# Substitutions in a minibinder against a HicB-like antitoxin domain protein

A phenylalanine was the lone aromatic residue of this binding site. It sat on a target helix among aliphatic side chains and glutamates, beside a strand that offered backbone groups and hydroxyls for hydrogen bonding. The target was a HicB-like antitoxin domain-containing protein from the bacterial candidate phyla.

Target sequence: MAKYIKKVNSEFGLPVSFLKEGDSFIAYTPALDLSTSGDTFEEAQKNFVEAVNIFFEELVKMGTVDDVLTELGWQKENGKYIPPVVVSNQTETFSFSFPN

Starting minibinder, 79 residues: MSEEELKEEFWRLFKEASKRFIERMGLEPKPIPDIDPLVSDEEKFRYIIKHMPRGQASFFRHIFKELRKLLEKKIEALR

All structures and binding outcomes described here were predicted by computation, not measured. The binder met the target through its first and third helices. Each trial was made on, and compared with, the best design up to that point, called the working design.

1. L67->F, in binder helix 3, gave a poorer predicted binder. The phenylalanine lay against target M62, as the leucine had. Elsewhere, binder M25 reached target I54, but binder Q56 lost its hold on target T36 and binder R54 stopped packing against target E21. The larger ring may have nudged the helix, to the cost of its far end.

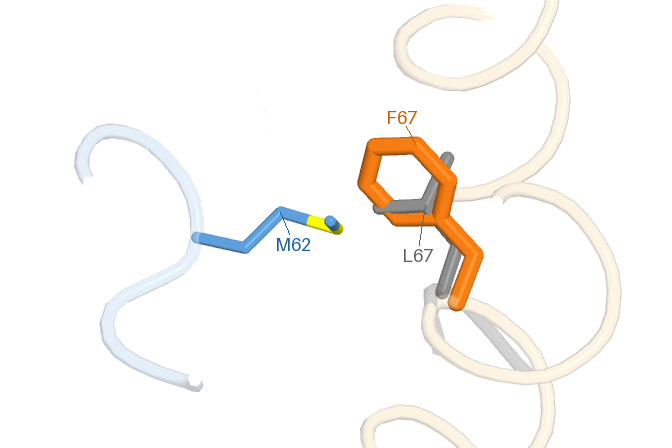
L67->F beside target M62, with the old side chain in gray, the new one in orange and the target in blue. Dashes in these pictures mark polar contacts in a single prediction; the discussion ignores those that don't recur across predictions.

2. With S58->Y, predicted affinity decreased sharply. This helix 3 serine had rested on target L34 and hydrogen-bonded to both the backbone and side chain of target S35. The variant could not be placed reliably on the target. Most likely, a spot that held a small hydroxyl so close to the strand had no room for a phenol ring.

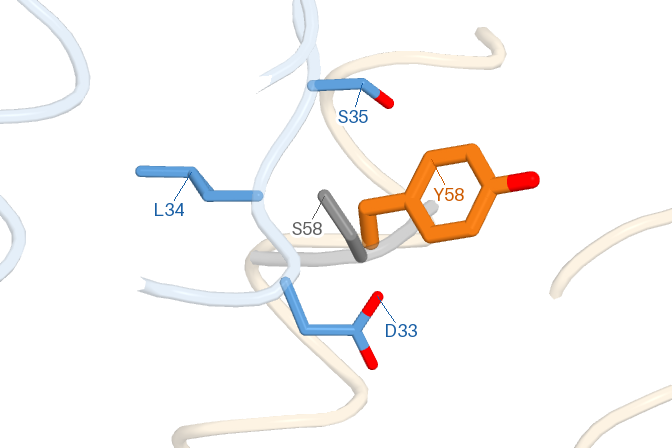
S58->Y with target D33, L34 and S35.

3. R24->N/S58->Y scored far below the working design. Binder R24, in helix 1, had lain across target E50 and I54 and formed salt bridges with E50 and E57, which a short, neutral asparagine cannot do. No dependable binding mode emerged. Since the tyrosine alone had been enough to cause that, the trial said little about position 24.

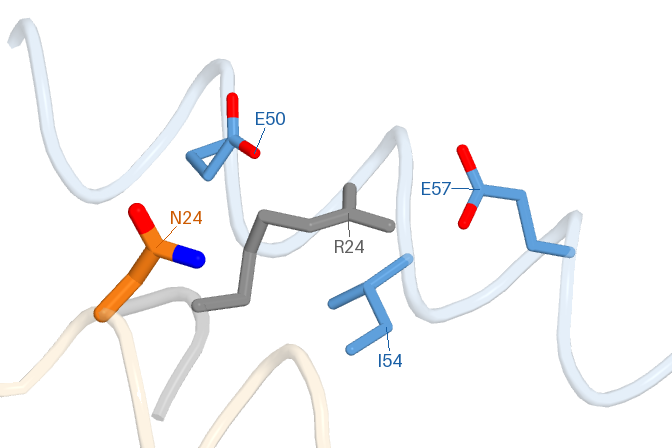
R24->N, with the variant laid onto the earlier design's pose, beside target E50, I54 and E57.

4. Q56->E was predicted to strengthen binding and was carried forward. The helix 3 glutamine had hydrogen-bonded to target T36 and S37. The glutamate still packed against T36 but directed its hydrogen bonds to S37, now including the backbone. A carboxylate is a strong acceptor for hydroxyl and backbone NH groups, which plausibly explained the gain. Binder M25 also picked up target I54, while binder R54 lost its packing against target E21.

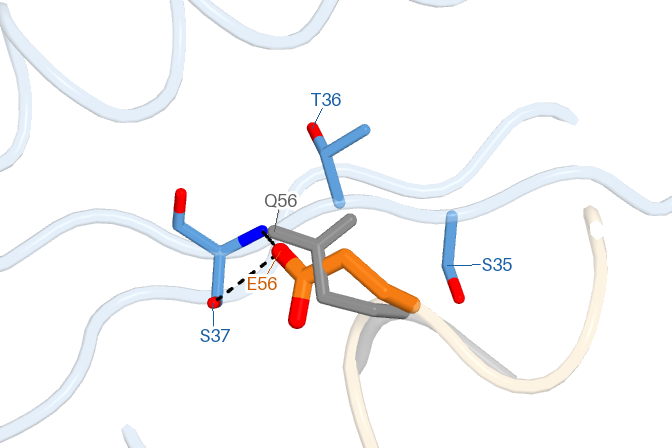
Q56->E with target S35, T36 and S37.

5. L13->E/E28->K made a better predicted binder, and both substitutions entered the working design. Neither position 13, in binder helix 1, nor position 28, in a loop, touched the target consistently before or after. The contacts did not explain the gain, and neither substitution could be credited alone.

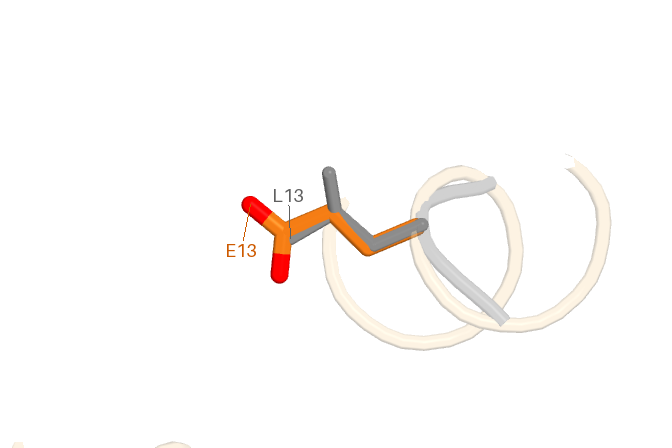
L13->E, with no target residue near enough to be drawn.

6. F59->Y/I63->N, both in helix 3, was expected to reduce affinity greatly. Binder F59 had nestled against target I54, F55 and E58, with binder I63 also on E58. The tyrosine kept F55 but exchanged the others for target L34, and the asparagine only grazed target M62. Added polarity probably disrupted the nonpolar center of the interface, though the share of each substitution was unknown.

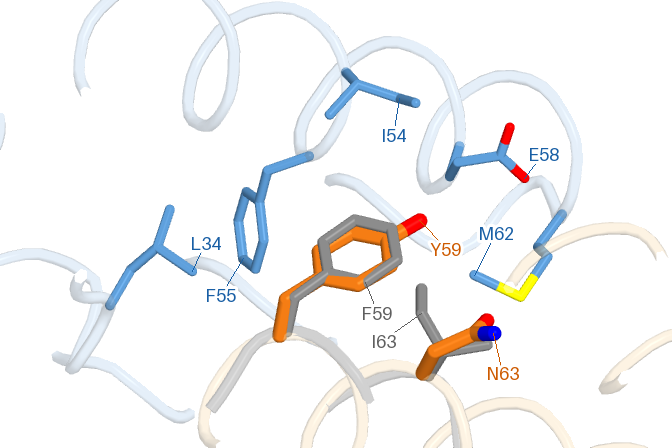
F59->Y/I63->N with target L34, I54, F55, E58 and M62.

7. Predicted affinity decreased with R24->E. The glutamate still touched target I54, but the salt bridges to target E50 and E57 were gone, and its negative charge now sat near E50. Binder R20 left target K61 to pack against I54 and pair with E57, perhaps offsetting part of the loss. Binder F59 also slipped off target E58.

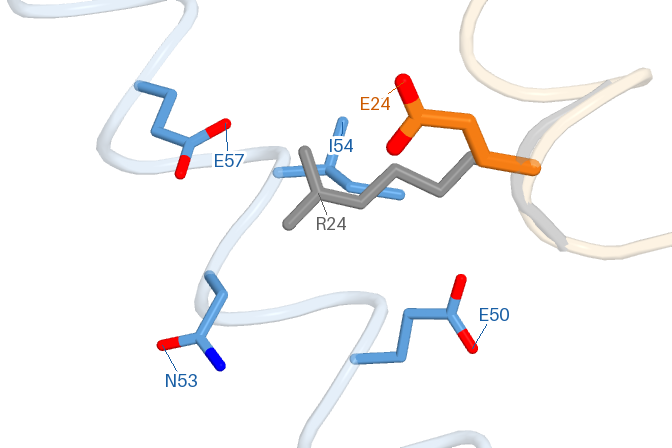
R24->E with target E50, N53, I54 and E57.

8. F21->E, in helix 1, produced a much poorer predicted binder. The phenylalanine had covered target A51 and I54, whereas the glutamate merely brushed I54. These nonpolar side chains offer a carboxylate nothing in return for shedding its water, so the loss of hydrophobic packing was the likely cause.

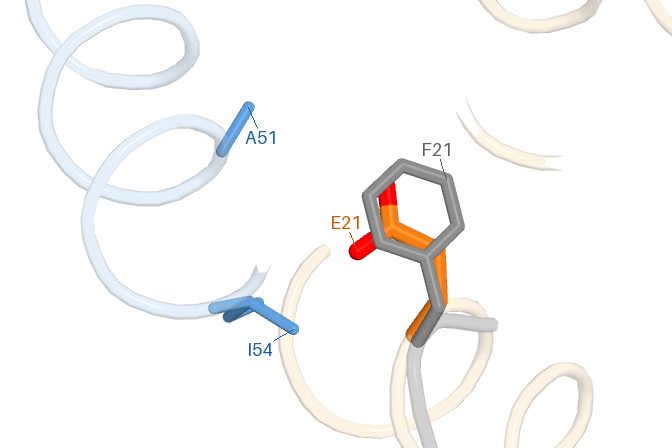
F21->E with target A51 and I54.

9. E56->F was predicted to weaken binding substantially. The ring preserved the packing against target T36 but could not replace the glutamate's hydrogen bonds to the side chain and backbone of target S37. Packing alone seemed insufficient on this polar stretch of strand.

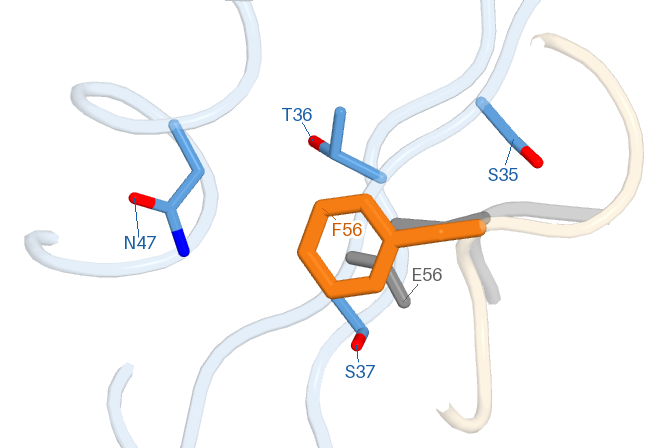
E56->F with target S35, T36, S37 and N47.

10. R24->N, now on its own, scored far below the working design. Of the arginine's contacts, only the packing on target I54 survived, leaving target E50 and E57 without their salt bridges to this position. Charge could not be the whole explanation, because the neutral asparagine fared worse than the glutamate of trial 7. Its shorter reach may have mattered, as may the absence of a compensating move by binder R20.

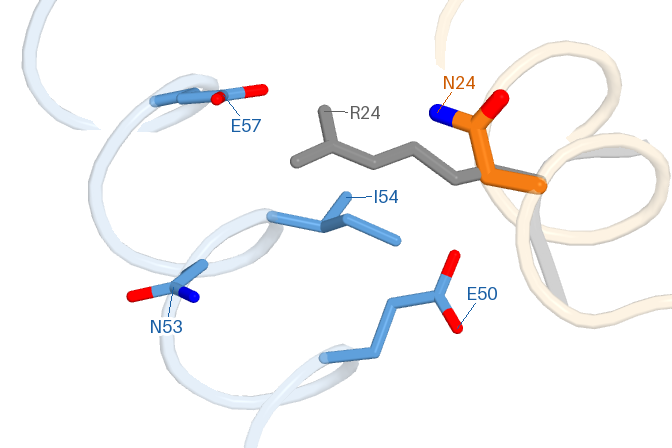
R24->N with target E50, N53, I54 and E57.

11. A57->Q was expected to enhance affinity and joined the working design. Although it lay between binder E56 and S58 in helix 3, position 57 made no lasting contact with the target as either alanine or glutamine. The effect may have been indirect, as the contacts offered no explanation.

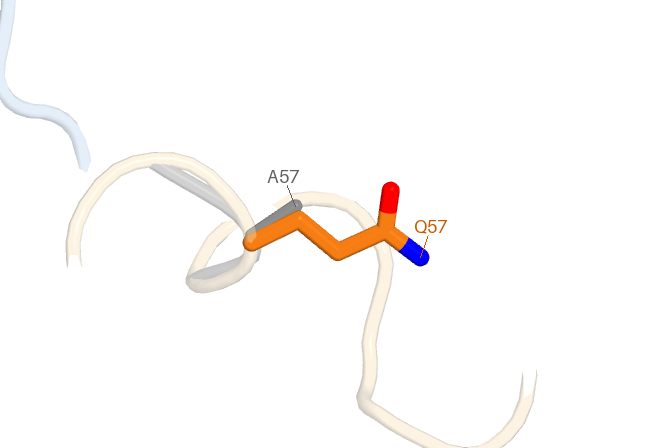
A57->Q, with no target residue close enough to be shown.

12. Predicted affinity decreased steeply with E56->V/E66->D. Binder E56 by then hydrogen-bonded to target T36 as well as S37, and the valine retained only packing on T36. Farther along helix 3, binder E66 had touched target M62 and V68, near the like charge of target E71. The aspartate kept M62 but traded V68 for target T64, to which it hydrogen-bonded. Trial 9 made the lost strand bonds a likely cause, but the aspartate was not tested alone.

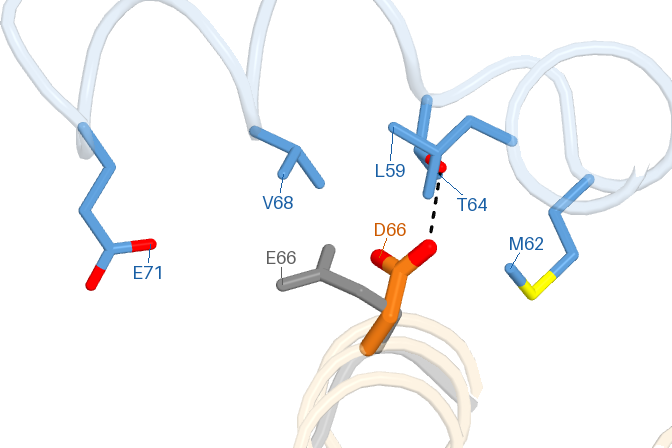
E66->D with target L59, M62, T64, V68 and E71.

13. R20->L/F21->S was a far poorer predicted binder, and its position on the target was uncertain. In helix 1, R20 had formed a salt bridge with target E58 while lying against target K61, and F21 had covered target A51 and I54. Removing an ion pair and a large nonpolar surface together probably undermined this helix's grip.

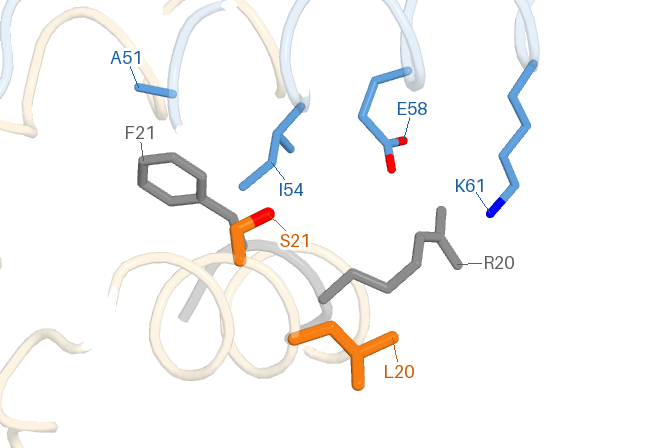
R20->L/F21->S with target A51, I54, E58 and K61.

14. K65->F left predicted affinity about the same and was not adopted. The helix 3 lysine had formed a salt bridge with target E71, while the phenylalanine found no steady partner. That bridge appeared dispensable, possibly because binder K69 also paired with E71.

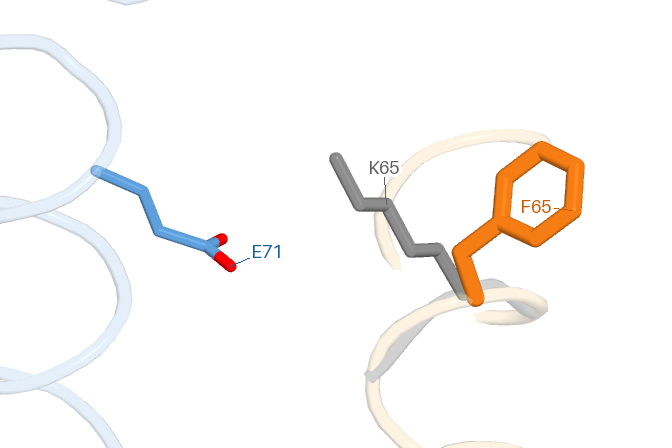
K65->F with target E71.

15. R24->W/E66->L was predicted to weaken binding severely. The variant had no trustworthy pose from which to read new contacts. Tryptophan could not reproduce the arginine's salt bridges to target E50 and E57, so the result fitted the earlier losses at position 24. Whether leucine suited target M62 and V68, where the glutamate had packed, remained open.

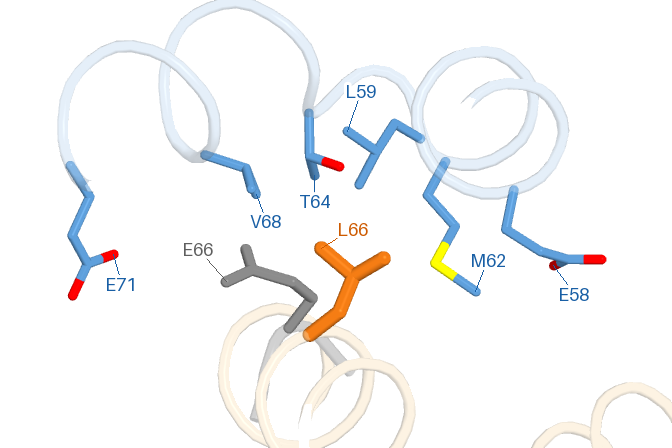
E66->L with target E58, L59, M62, T64, V68 and E71.

16. M25->Q/H62->W scored far below the working design. Binder M25, in helix 1, had packed against target N47, E50, A51 and I54. The glutamine kept only N47 of these, hydrogen-bonding to its backbone and to target T36. Binder H62, in helix 3, had touched target D33 and F55 and bonded to the backbone of L32 and D33. The tryptophan instead lay along target F55, E58, L59 and M62. Binder I63 gained target M62, but binder F59 lost target F55. The new contacts apparently did not repay those given up, though the two substitutions could not be separated.

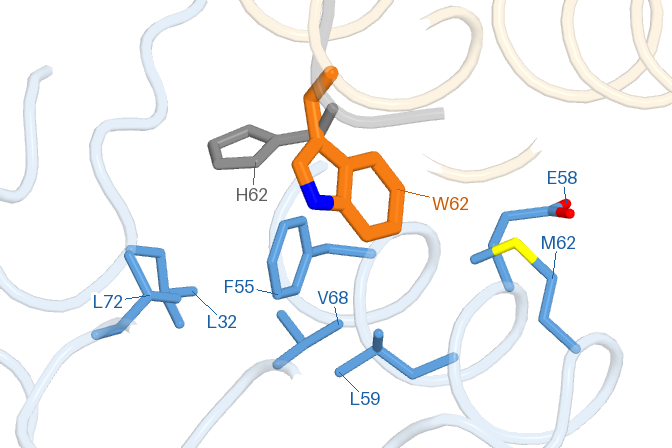
H62->W with target L32, F55, E58, L59, M62, V68 and L72.

17. E56->H was expected to reduce affinity. The histidine leaned on target T36 and S37 but made none of the glutamate's hydrogen bonds. The loss was smaller than with phenylalanine, perhaps because a polar ring was better tolerated beside these hydroxyls.

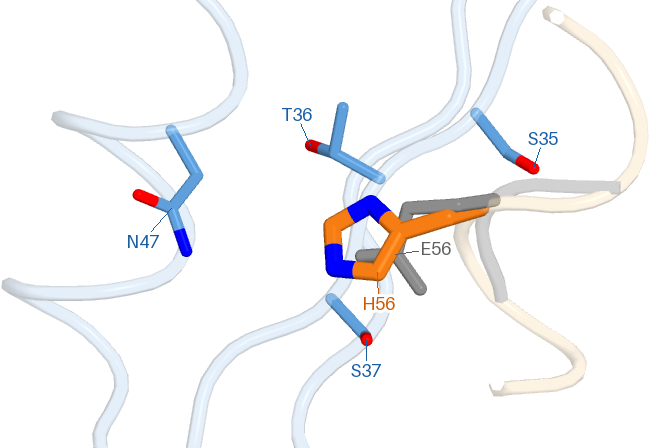
E56->H with target S35, T36, S37 and N47.

18. R20->W/M25->D brought a large decrease in predicted affinity. The tryptophan gave up the arginine's salt bridge with target E58 and settled on target N47, E50 and I54, hydrogen-bonding to E50. The methionine had occupied much of that patch, and the aspartate held none of it. Helix 1 seemed to have shifted: binder F21 and R24 both lost target I54, R24 lost its bridge to E50 and touched N47, and binder A17 met target E58. Either substitution could have driven the rearrangement.

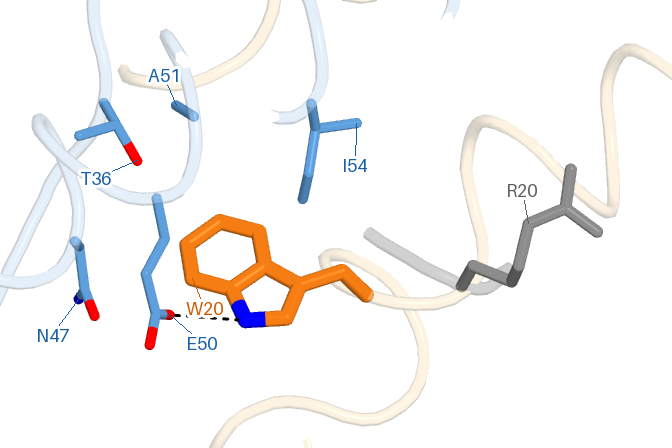
R20->W, with the old binder laid onto the new pose, beside target T36, N47, E50, A51 and I54.

19. M25->Y/K69->N gave a much poorer predicted binder. The tyrosine kept target N47 and A51 and reached T36, but lost E50 and I54. In helix 3, the asparagine dropped the lysine's salt bridge to target E71, and binder F59 came away from target E58. A rigid ring may have fitted less well than the flexible methionine, but the lost ion pair could also have contributed.

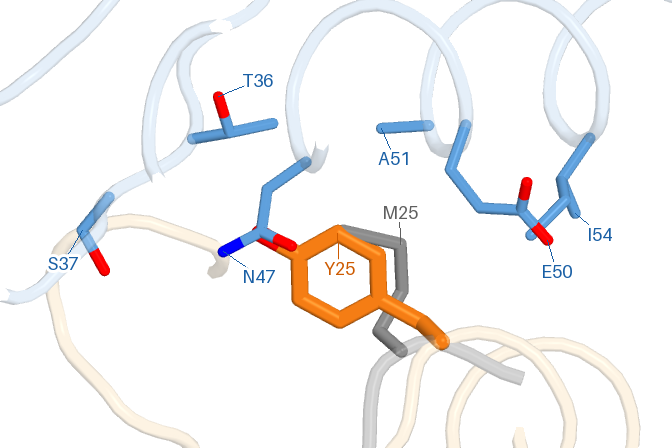
M25->Y with target T36, S37, N47, E50, A51 and I54.

The best design overall was the working design reached in trial 11, which carried L13->E/E28->K/Q56->E/A57->Q. It scored far above the starting design, and its interface was predicted with confidence. Of its substitutions, only Q56->E made steady contact with the target.

Final sequence: MSEEELKEEFWREFKEASKRFIERMGLKPKPIPDIDPLVSDEEKFRYIIKHMPRGEQSFFRHIFKELRKLLEKKIEALR

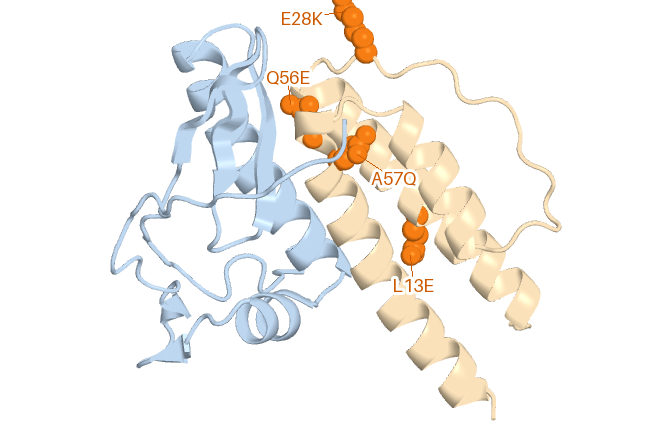
The whole final complex, with the target in pale blue, the binder in pale orange and the side chains that differ from the start as orange spheres.

The predictions favored a binder that covered the nonpolar face of the target helix, around A51, I54 and F55, with hydrophobic side chains. Binder F21 had the most direct support, while the case for M25, F59 and I63 came from paired substitutions. Along the neighboring acidic rim, they favored arginine at binder position 24, long enough to cross target I54 and bridge E50 and E57. Binder R20 and K69 added salt bridges that were never tested alone, whereas K65 could be replaced at little predicted cost.

At the target strand, the predictions favored close hydrogen bonding: glutamate at binder position 56 for target T36 and S37, a small serine at 58 for target S35 and, less certainly, histidine at 62 for the backbone of target L32 and D33. Binder G55, never varied, bonded to the same strand through its backbone. The changes to avoid, by these predictions, were bulk at binder position 58, side chains at 56 that packed without hydrogen bonding, loss of the arginine at 24, and charged or polar residues over the target's nonpolar patch.